# A nanobody against a bacterial antibiotic biosynthesis monooxygenase

The surface this nanobody covers on the bacterial antibiotic biosynthesis monooxygenase is mostly helical. Methionines, glutamines, a glutamate and a threonine–glycine–proline stretch line the helices, while strand phenylalanines and neighbouring loops complete the site. All structures and binding outcomes here come from computation, and none is a measurement.

Target sequence: MHSSQTGTQPVTVVITCTIQPDKLELARRELRAVIRQVMALEPACLGIRVHEDARAPNRWLIVEQWASEAAFTGPHMQQPHMQAFMQTAQTFLDGQADFGFWHETLAT

Starting nanobody: QLQLVESGGGLVQAGGSMRLSCAASGSISSYIMGWHRQAPGKQRELVAAIYRESIYYDDSVKGRFTISRDNTKNTVYLQMNSLKVEDTAVYYCARLDLSEIQWFYWGQGTQVTVSS

Computed backbone of the complex, before any changes:
């Protein structure tokens, strides 16, 4: 059992975004590449699940498990592979991404 | 647009203390605020970051540096204690908005020099 202060306990990061329709294959390729780097280089990342909206494949839901919120908002956001990915993402995102931080209370 | 102005740097002897301030021209409460540093000949590195109640410190400064903020004054602080010569660098304040295309807003930096 883990007892912690806010920002030091495991967290689910939920990201929603929309991809420019004519850039979907580029976005898929770039996301797969950066996820490989995250999983190889960042042990605080416990897993990433990517979802495309069933009726609009260019609407994405990305669900990530992290050891702590601080690991995401601090070192993760500073990684060279993340900075490179976000620079490229400017060319394929339609509008802004939304980021939320959640605590998992039930899993089966 | 958003302006970030660092202050409080200068010359200090090893073992001493110094407090840096970063005044923002707009709100900081919903953003990641961070302190980075760049020593001569080295890449800029993250020193500390604060997002709501979540705080990160680089291992080299844990226990010696404290990041804090005052949302009513739109100001972020870095209290640096037990300073070492290795802490000599230009210190930059940064704000990250996860939702914006522009990833970071940076201040112009303030020099911290720790003499032995």

Numbering runs sequentially along each chain, without an antibody scheme. Each round compares a variant with the incumbent, the best design so far.

## 1. Tyrosine 56 to glycine

Changing tyrosine 56 to glycine in the binder's CDR2 is expected to lower affinity sharply. The tyrosine rests against target Pro75, a favourable pairing of rings, and the variant has no reliable pose. Removing the side chain presumably costs that packing, and the starting design stays.

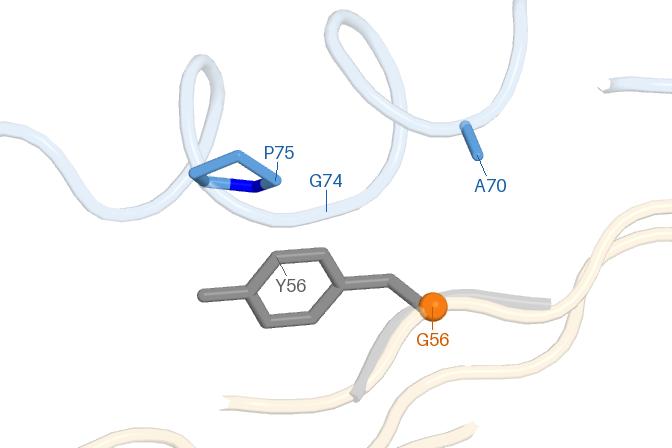
Tyrosine 56 to glycine, overlaid on the earlier pose, with the old residue gray, the new orange, and target Ala70, Gly74 and Pro75 blue. In every panel, a dashed line is a polar contact in that particular model; the text goes by what most predictions agree on, which may be fewer bonds.

## 2. Isoleucine 101 to histidine

Isoleucine 101 to histidine, in CDR3, gives what is predicted to be a much worse binder. The isoleucine lies against target Gln90 and makes a backbone hydrogen bond with it. The variant cannot be placed confidently, perhaps because a flat, polar ring is a poor substitute for a branched hydrocarbon. Isoleucine stays.

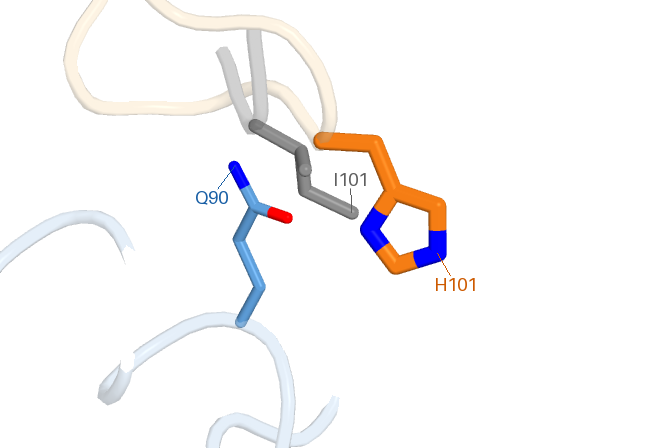
Isoleucine 101 to histidine, beside target Gln90.

## 3. Alanine 49 to glutamine

The modelled effect of alanine 49 to glutamine on affinity is severely detrimental. This CDR2 alanine only grazes target Gly74, yet replacing it leaves no dependable pose. There is probably little room for a longer side chain so near the helix, and alanine is retained.

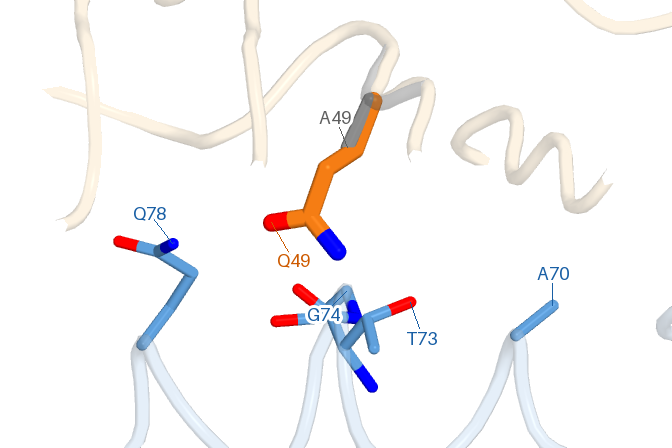
Alanine 49 to glutamine, overlaid on the earlier pose near target Ala70, Thr73, Gly74 and Gln78.

## 4. Leucine 98 to isoleucine

With leucine 98 changed to isoleucine, the nanobody is predicted to bind more loosely. This CDR3 leucine sits against the hydrophobic target residues Met77 and Phe99, whereas the variant's placement is uncertain. The two side chains are isomers, so the position of the branch seems to matter. Leucine stays.

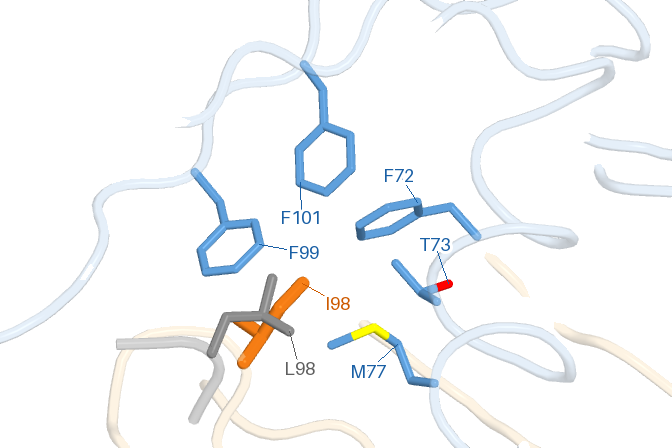
Leucine 98 to isoleucine, with target Phe72, Thr73, Met77, Phe99 and Phe101.

## 5. Tyrosine 51 to tryptophan

Relative to the incumbent, tyrosine 51 to tryptophan makes the computed interaction far weaker. The CDR2 tyrosine bridges target Thr73 on a helix and Phe101 on a strand. Tryptophan yields no trustworthy pose, which suggests that its larger ring system fits this junction poorly. The substitution is dropped.

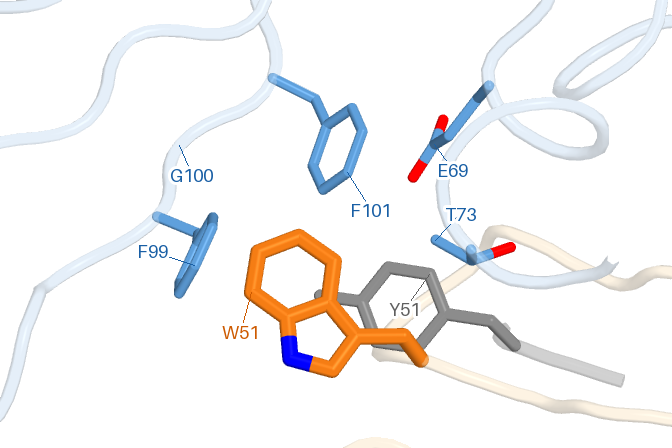
Tyrosine 51 to tryptophan, with target Glu69, Thr73, Phe99 and Phe101.

## 6. Isoleucine 101 to valine

The isoleucine 101 to valine variant is predicted to bind less tightly than the incumbent. Valine still touches target Gln90, but the backbone hydrogen bond is gone. The penalty is milder than with histidine, as though aliphatic character preserves the fit while isoleucine's extra carbon helps position the loop. Isoleucine is kept.

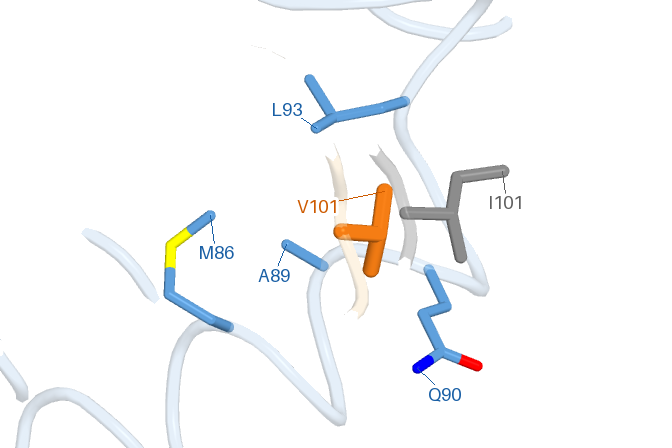
Isoleucine 101 to valine, with target Met86, Ala89, Gln90 and Leu93.

## 7. Isoleucine 101 to tyrosine

Isoleucine 101 to tyrosine is expected to reduce affinity greatly. The packing and backbone hydrogen bond at target Gln90 give way to a complex of uncertain geometry. Both rings fare worse than valine, suggesting that this spot prefers an aliphatic shape. The incumbent stands.

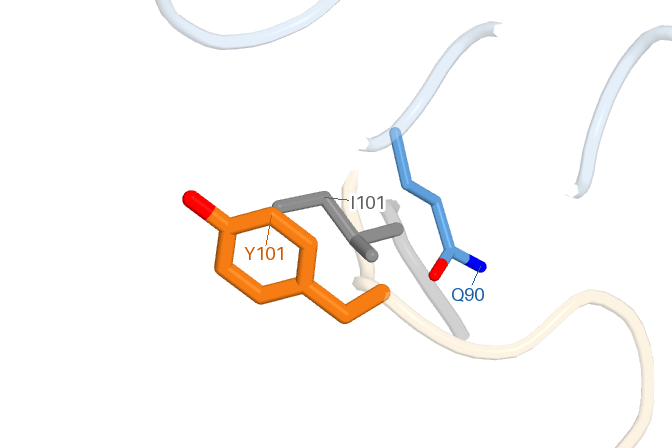
Isoleucine 101 to tyrosine, overlaid on the earlier pose beside target Gln90.

## 8. Serine 54 to arginine

Serine 54 to arginine, in CDR2, is modelled as a much poorer binder. Serine tucks against target Glu69 and hydrogen-bonds to it. Although arginine offers a complementary charge, no convincing pose emerges, possibly because it is too long for a partner so close. Serine remains.

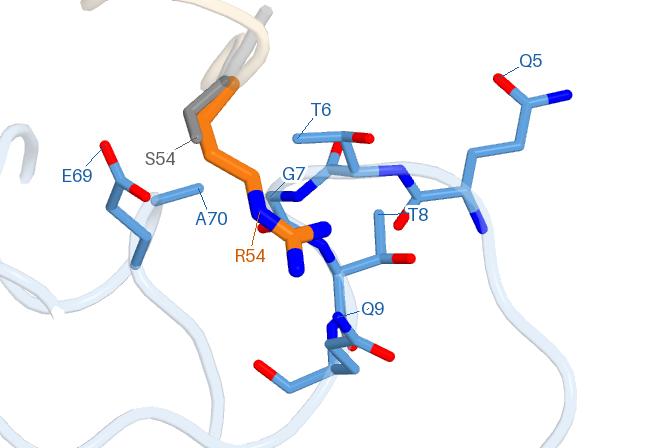
Serine 54 to arginine, overlaid on the earlier pose near target Gln5 through Gln9, Glu69 and Ala70.

## 9. Serine 99 to arginine

The predicted effect of serine 99 to arginine on affinity is beneficial. The CDR3 serine leans on Gln96 in a target loop, and with arginine that contact becomes a backbone hydrogen bond. The gain may reflect better alignment of the two loops, since no salt bridge appears. This variant becomes the incumbent.

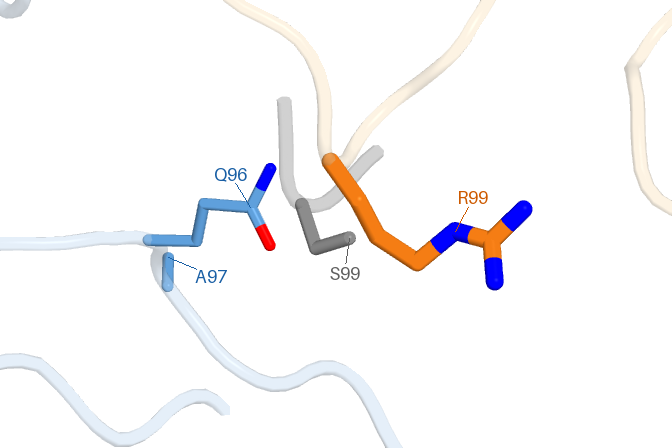
Serine 99 to arginine, with target Gln96 and Ala97.

## 10. Phenylalanine 104 to glutamine

With phenylalanine 104 changed to glutamine, the nanobody is expected to bind far more loosely. The CDR3 ring lies against target Gln78 and Gln83, and the variant lacks a well-defined pose. In this incumbent, a flexible amide apparently cannot make up for the ring's packing. The substitution is set aside.

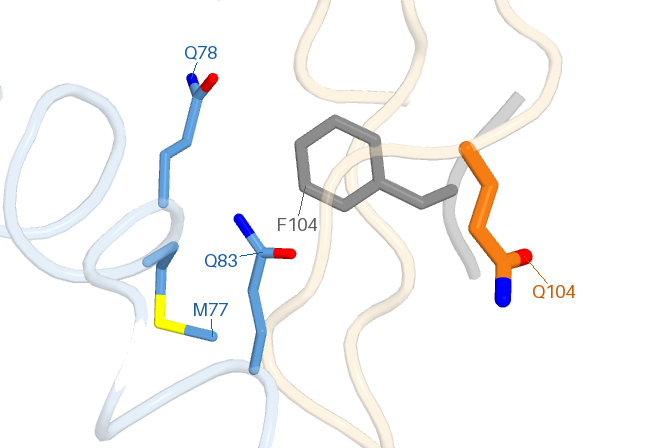
Phenylalanine 104 to glutamine, overlaid on the earlier pose near target Met77, Gln78 and Gln83.

## 11. Phenylalanine 104 to histidine

Compared with the incumbent, phenylalanine 104 to histidine makes the predicted interaction much weaker. Histidine keeps a ring where phenylalanine meets target Gln78 and Gln83, but the binder cannot be positioned reliably. The smaller, more polar ring may pack too poorly in this setting. The incumbent is unchanged.

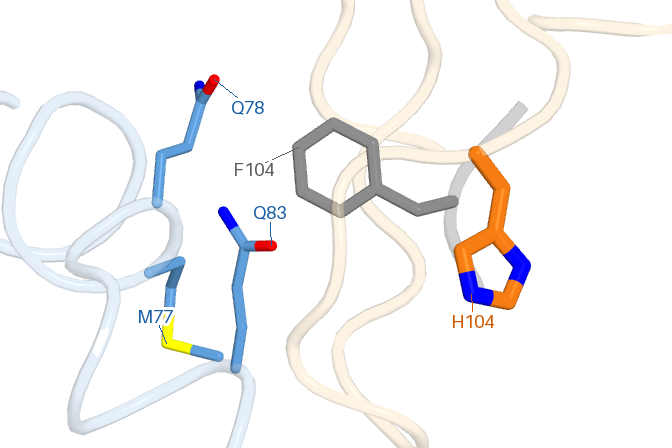
Phenylalanine 104 to histidine, overlaid on the earlier pose near target Met77, Gln78 and Gln83.

## 12. Isoleucine 32 to tryptophan

The isoleucine 32 to tryptophan variant is expected to bind less well than the incumbent. The CDR1 isoleucine touches target Thr73, whereas tryptophan spreads across Ala70, Thr73, Gly74 and Pro75 and hydrogen-bonds to Thr73.

The pose also shifts. Binder Gln43 and Trp106 reach target Pro80 and Gln83 respectively, but binder Leu46 leaves target Gly74, and binder Tyr51 loses target Thr73 and Phe101. The displaced packing seems to be worth more than the new contacts, and isoleucine stays.

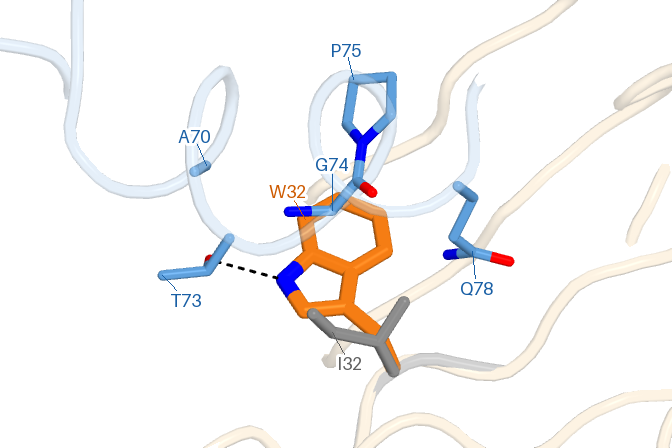
Isoleucine 32 to tryptophan, with the old binder overlaid on the new pose near target Ala70, Thr73, Gly74 and Pro75.

## 13. Leucine 96 to isoleucine

Leucine 96 to isoleucine in CDR3 is expected to leave affinity about intact. The side chain trades target Met77 for Gln78, while binder Ile32 picks up Met77 and binder Glu100 gains a hydrogen bond to target Gln96. These changes plausibly cancel, and the incumbent keeps its leucine.

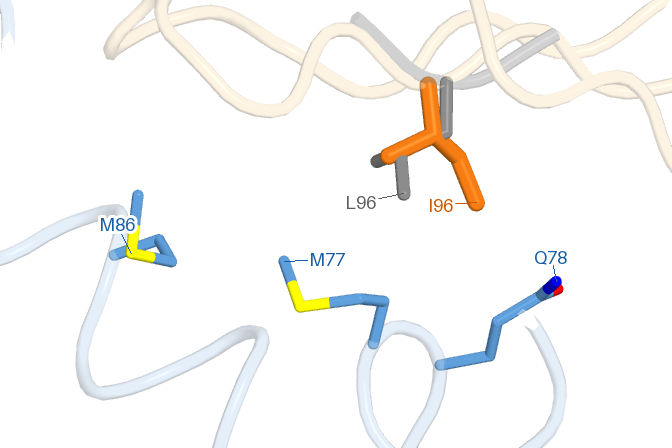
Leucine 96 to isoleucine, with target Met77, Gln78 and Met86.

## 14. Tyrosine 56 to methionine

Tyrosine 56 to methionine gives a far worse predicted binder. Methionine could offer target Pro75 a hydrophobic partner, but the variant finds no credible pose. Taken with the glycine result, this suggests that the proline needs something more specific, probably tyrosine's flat face. Tyrosine is retained.

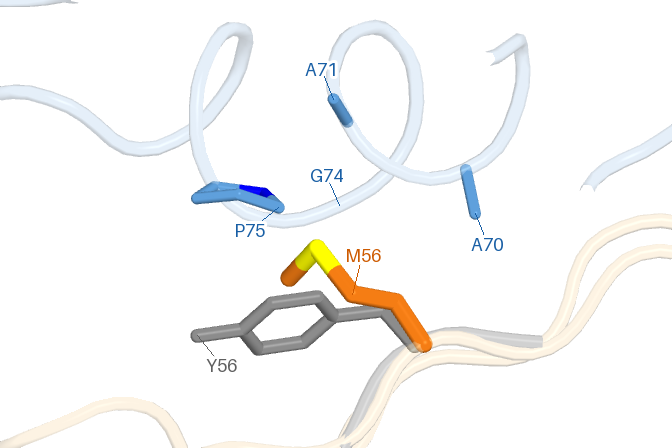
Tyrosine 56 to methionine, overlaid on the earlier pose near target Ala70, Ala71, Gly74 and Pro75.

## 15. Glutamate 53 to glutamine

No appreciable effect on affinity is expected from glutamate 53 to glutamine. Neither residue holds a persistent target contact from this CDR2 position, so the charge appears to matter little. The incumbent carries on with glutamate.

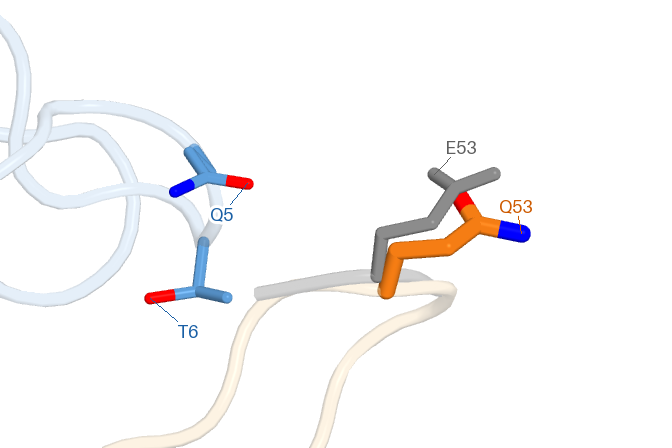
Glutamate 53 to glutamine, near target Gln5 and Thr6.

## 16. Alanine 49 to tyrosine

With alanine 49 changed to tyrosine, the nanobody is predicted to bind much more weakly. A methyl group that just brushes target Gly74 becomes a bulky ring, and the pose is unresolved. As with glutamine, crowding is the likely cause. Alanine stays.

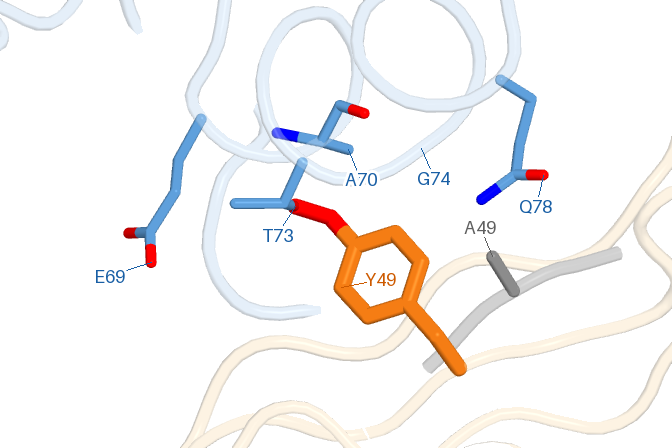
Alanine 49 to tyrosine, with target Glu69, Ala70, Thr73, Gly74 and Gln78.

## 17. Glutamine 102 to glycine

Relative to the incumbent, glutamine 102 to glycine makes the modelled interaction stronger. The CDR3 glutamine scarcely reaches target Gln90, and glycine only skims Met86, Gln87 and Gln90. Binder Ile101 loses its packing against target Gln90, as does binder Trp103 against target Met86.

The contacts do not explain the gain, though glycine may let the loop adopt a less strained conformation. It joins Arg99 in the new incumbent.

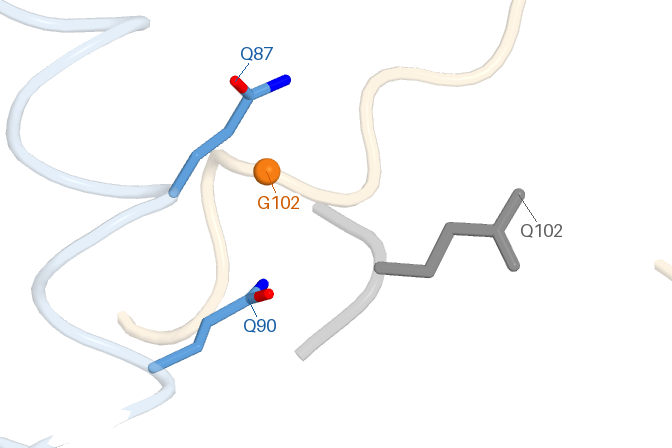
Glutamine 102 to glycine, with the old binder overlaid on the new pose near target Gln87 and Gln90.

## 18. Phenylalanine 104 to glutamine

The phenylalanine 104 to glutamine variant is predicted to bind far more tightly than the incumbent, and it is carried forward. Ring packing against target Gln78 and Gln83 is replaced by a hydrogen bond to Gln78, a natural partner for another amide.

The same substitution fares very badly in round 10, and the two backgrounds differ only at binder position 102. Its benefit therefore depends on Gly102, which may give the loop the freedom to aim the glutamine at its partner.

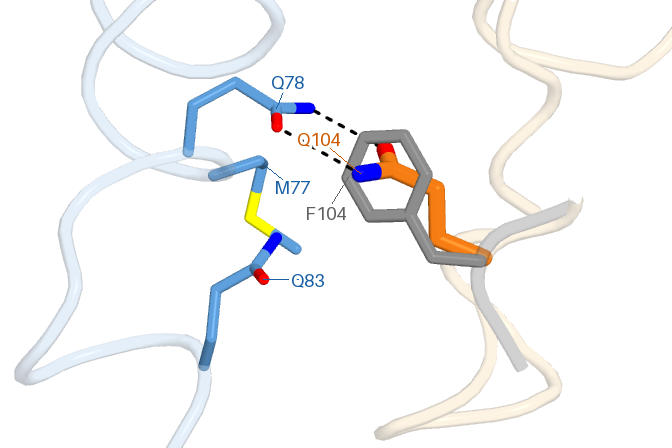
Phenylalanine 104 to glutamine, with target Met77, Gln78 and Gln83.

## The resulting design and what the target favours

The best design of the series carries serine 99 to arginine, glutamine 102 to glycine and phenylalanine 104 to glutamine. It is predicted to bind far better than the start, and its interface is modelled with confidence.

Final nanobody: QLQLVESGGGLVQAGGSMRLSCAASGSISSYIMGWHRQAPGKQRELVAAIYRESIYYDDSVKGRFTISRDNTKNTVYLQMNSLKVEDTAVYYCARLDLREIGWQYWGQGTQVTVSS

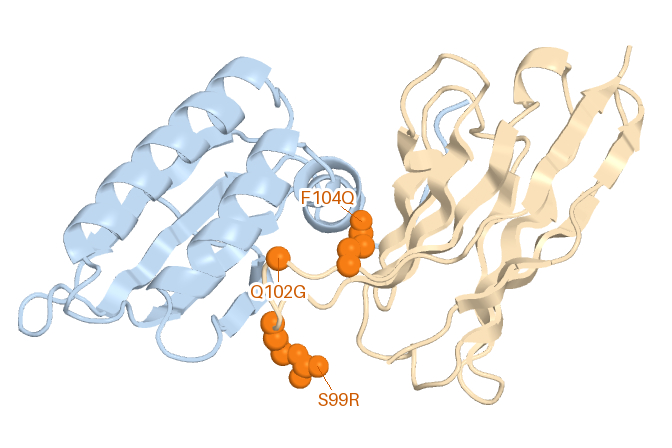
The final complex, with the target pale blue, the binder pale orange and the side chains that differ from the start as orange spheres.

The predictions favour closely fitted packing over the target's Thr73 to Gln78 stretch and the nearby phenylalanines. Binder Tyr56 covers target Pro75, binder Tyr51 spans target Thr73 and Phe101, and binder Leu98 meets target Met77, Phe99 and Phe101. The binder's Ile32 and Leu96, with framework His36 and Leu46, complete the patch. Position 96 accepts isoleucine about as well, and position 53 tolerates losing its charge.

Around this patch, they favour a small hydrogen-bonding serine at 54 for target Glu69, arginine at 99 beside target Gln96, and isoleucine at 101, which rests on target Met86 and keeps the backbone hydrogen bond with Gln90. Glutamine at 104 is preferred for target Gln78 when glycine occupies 102. With glutamine at 102, phenylalanine does much better there.

They disfavour added bulk at binder positions 32, 49, 51 and 54, rings or a shorter chain at 101, altered branching at 98, and loss of the aromatic ring at 56.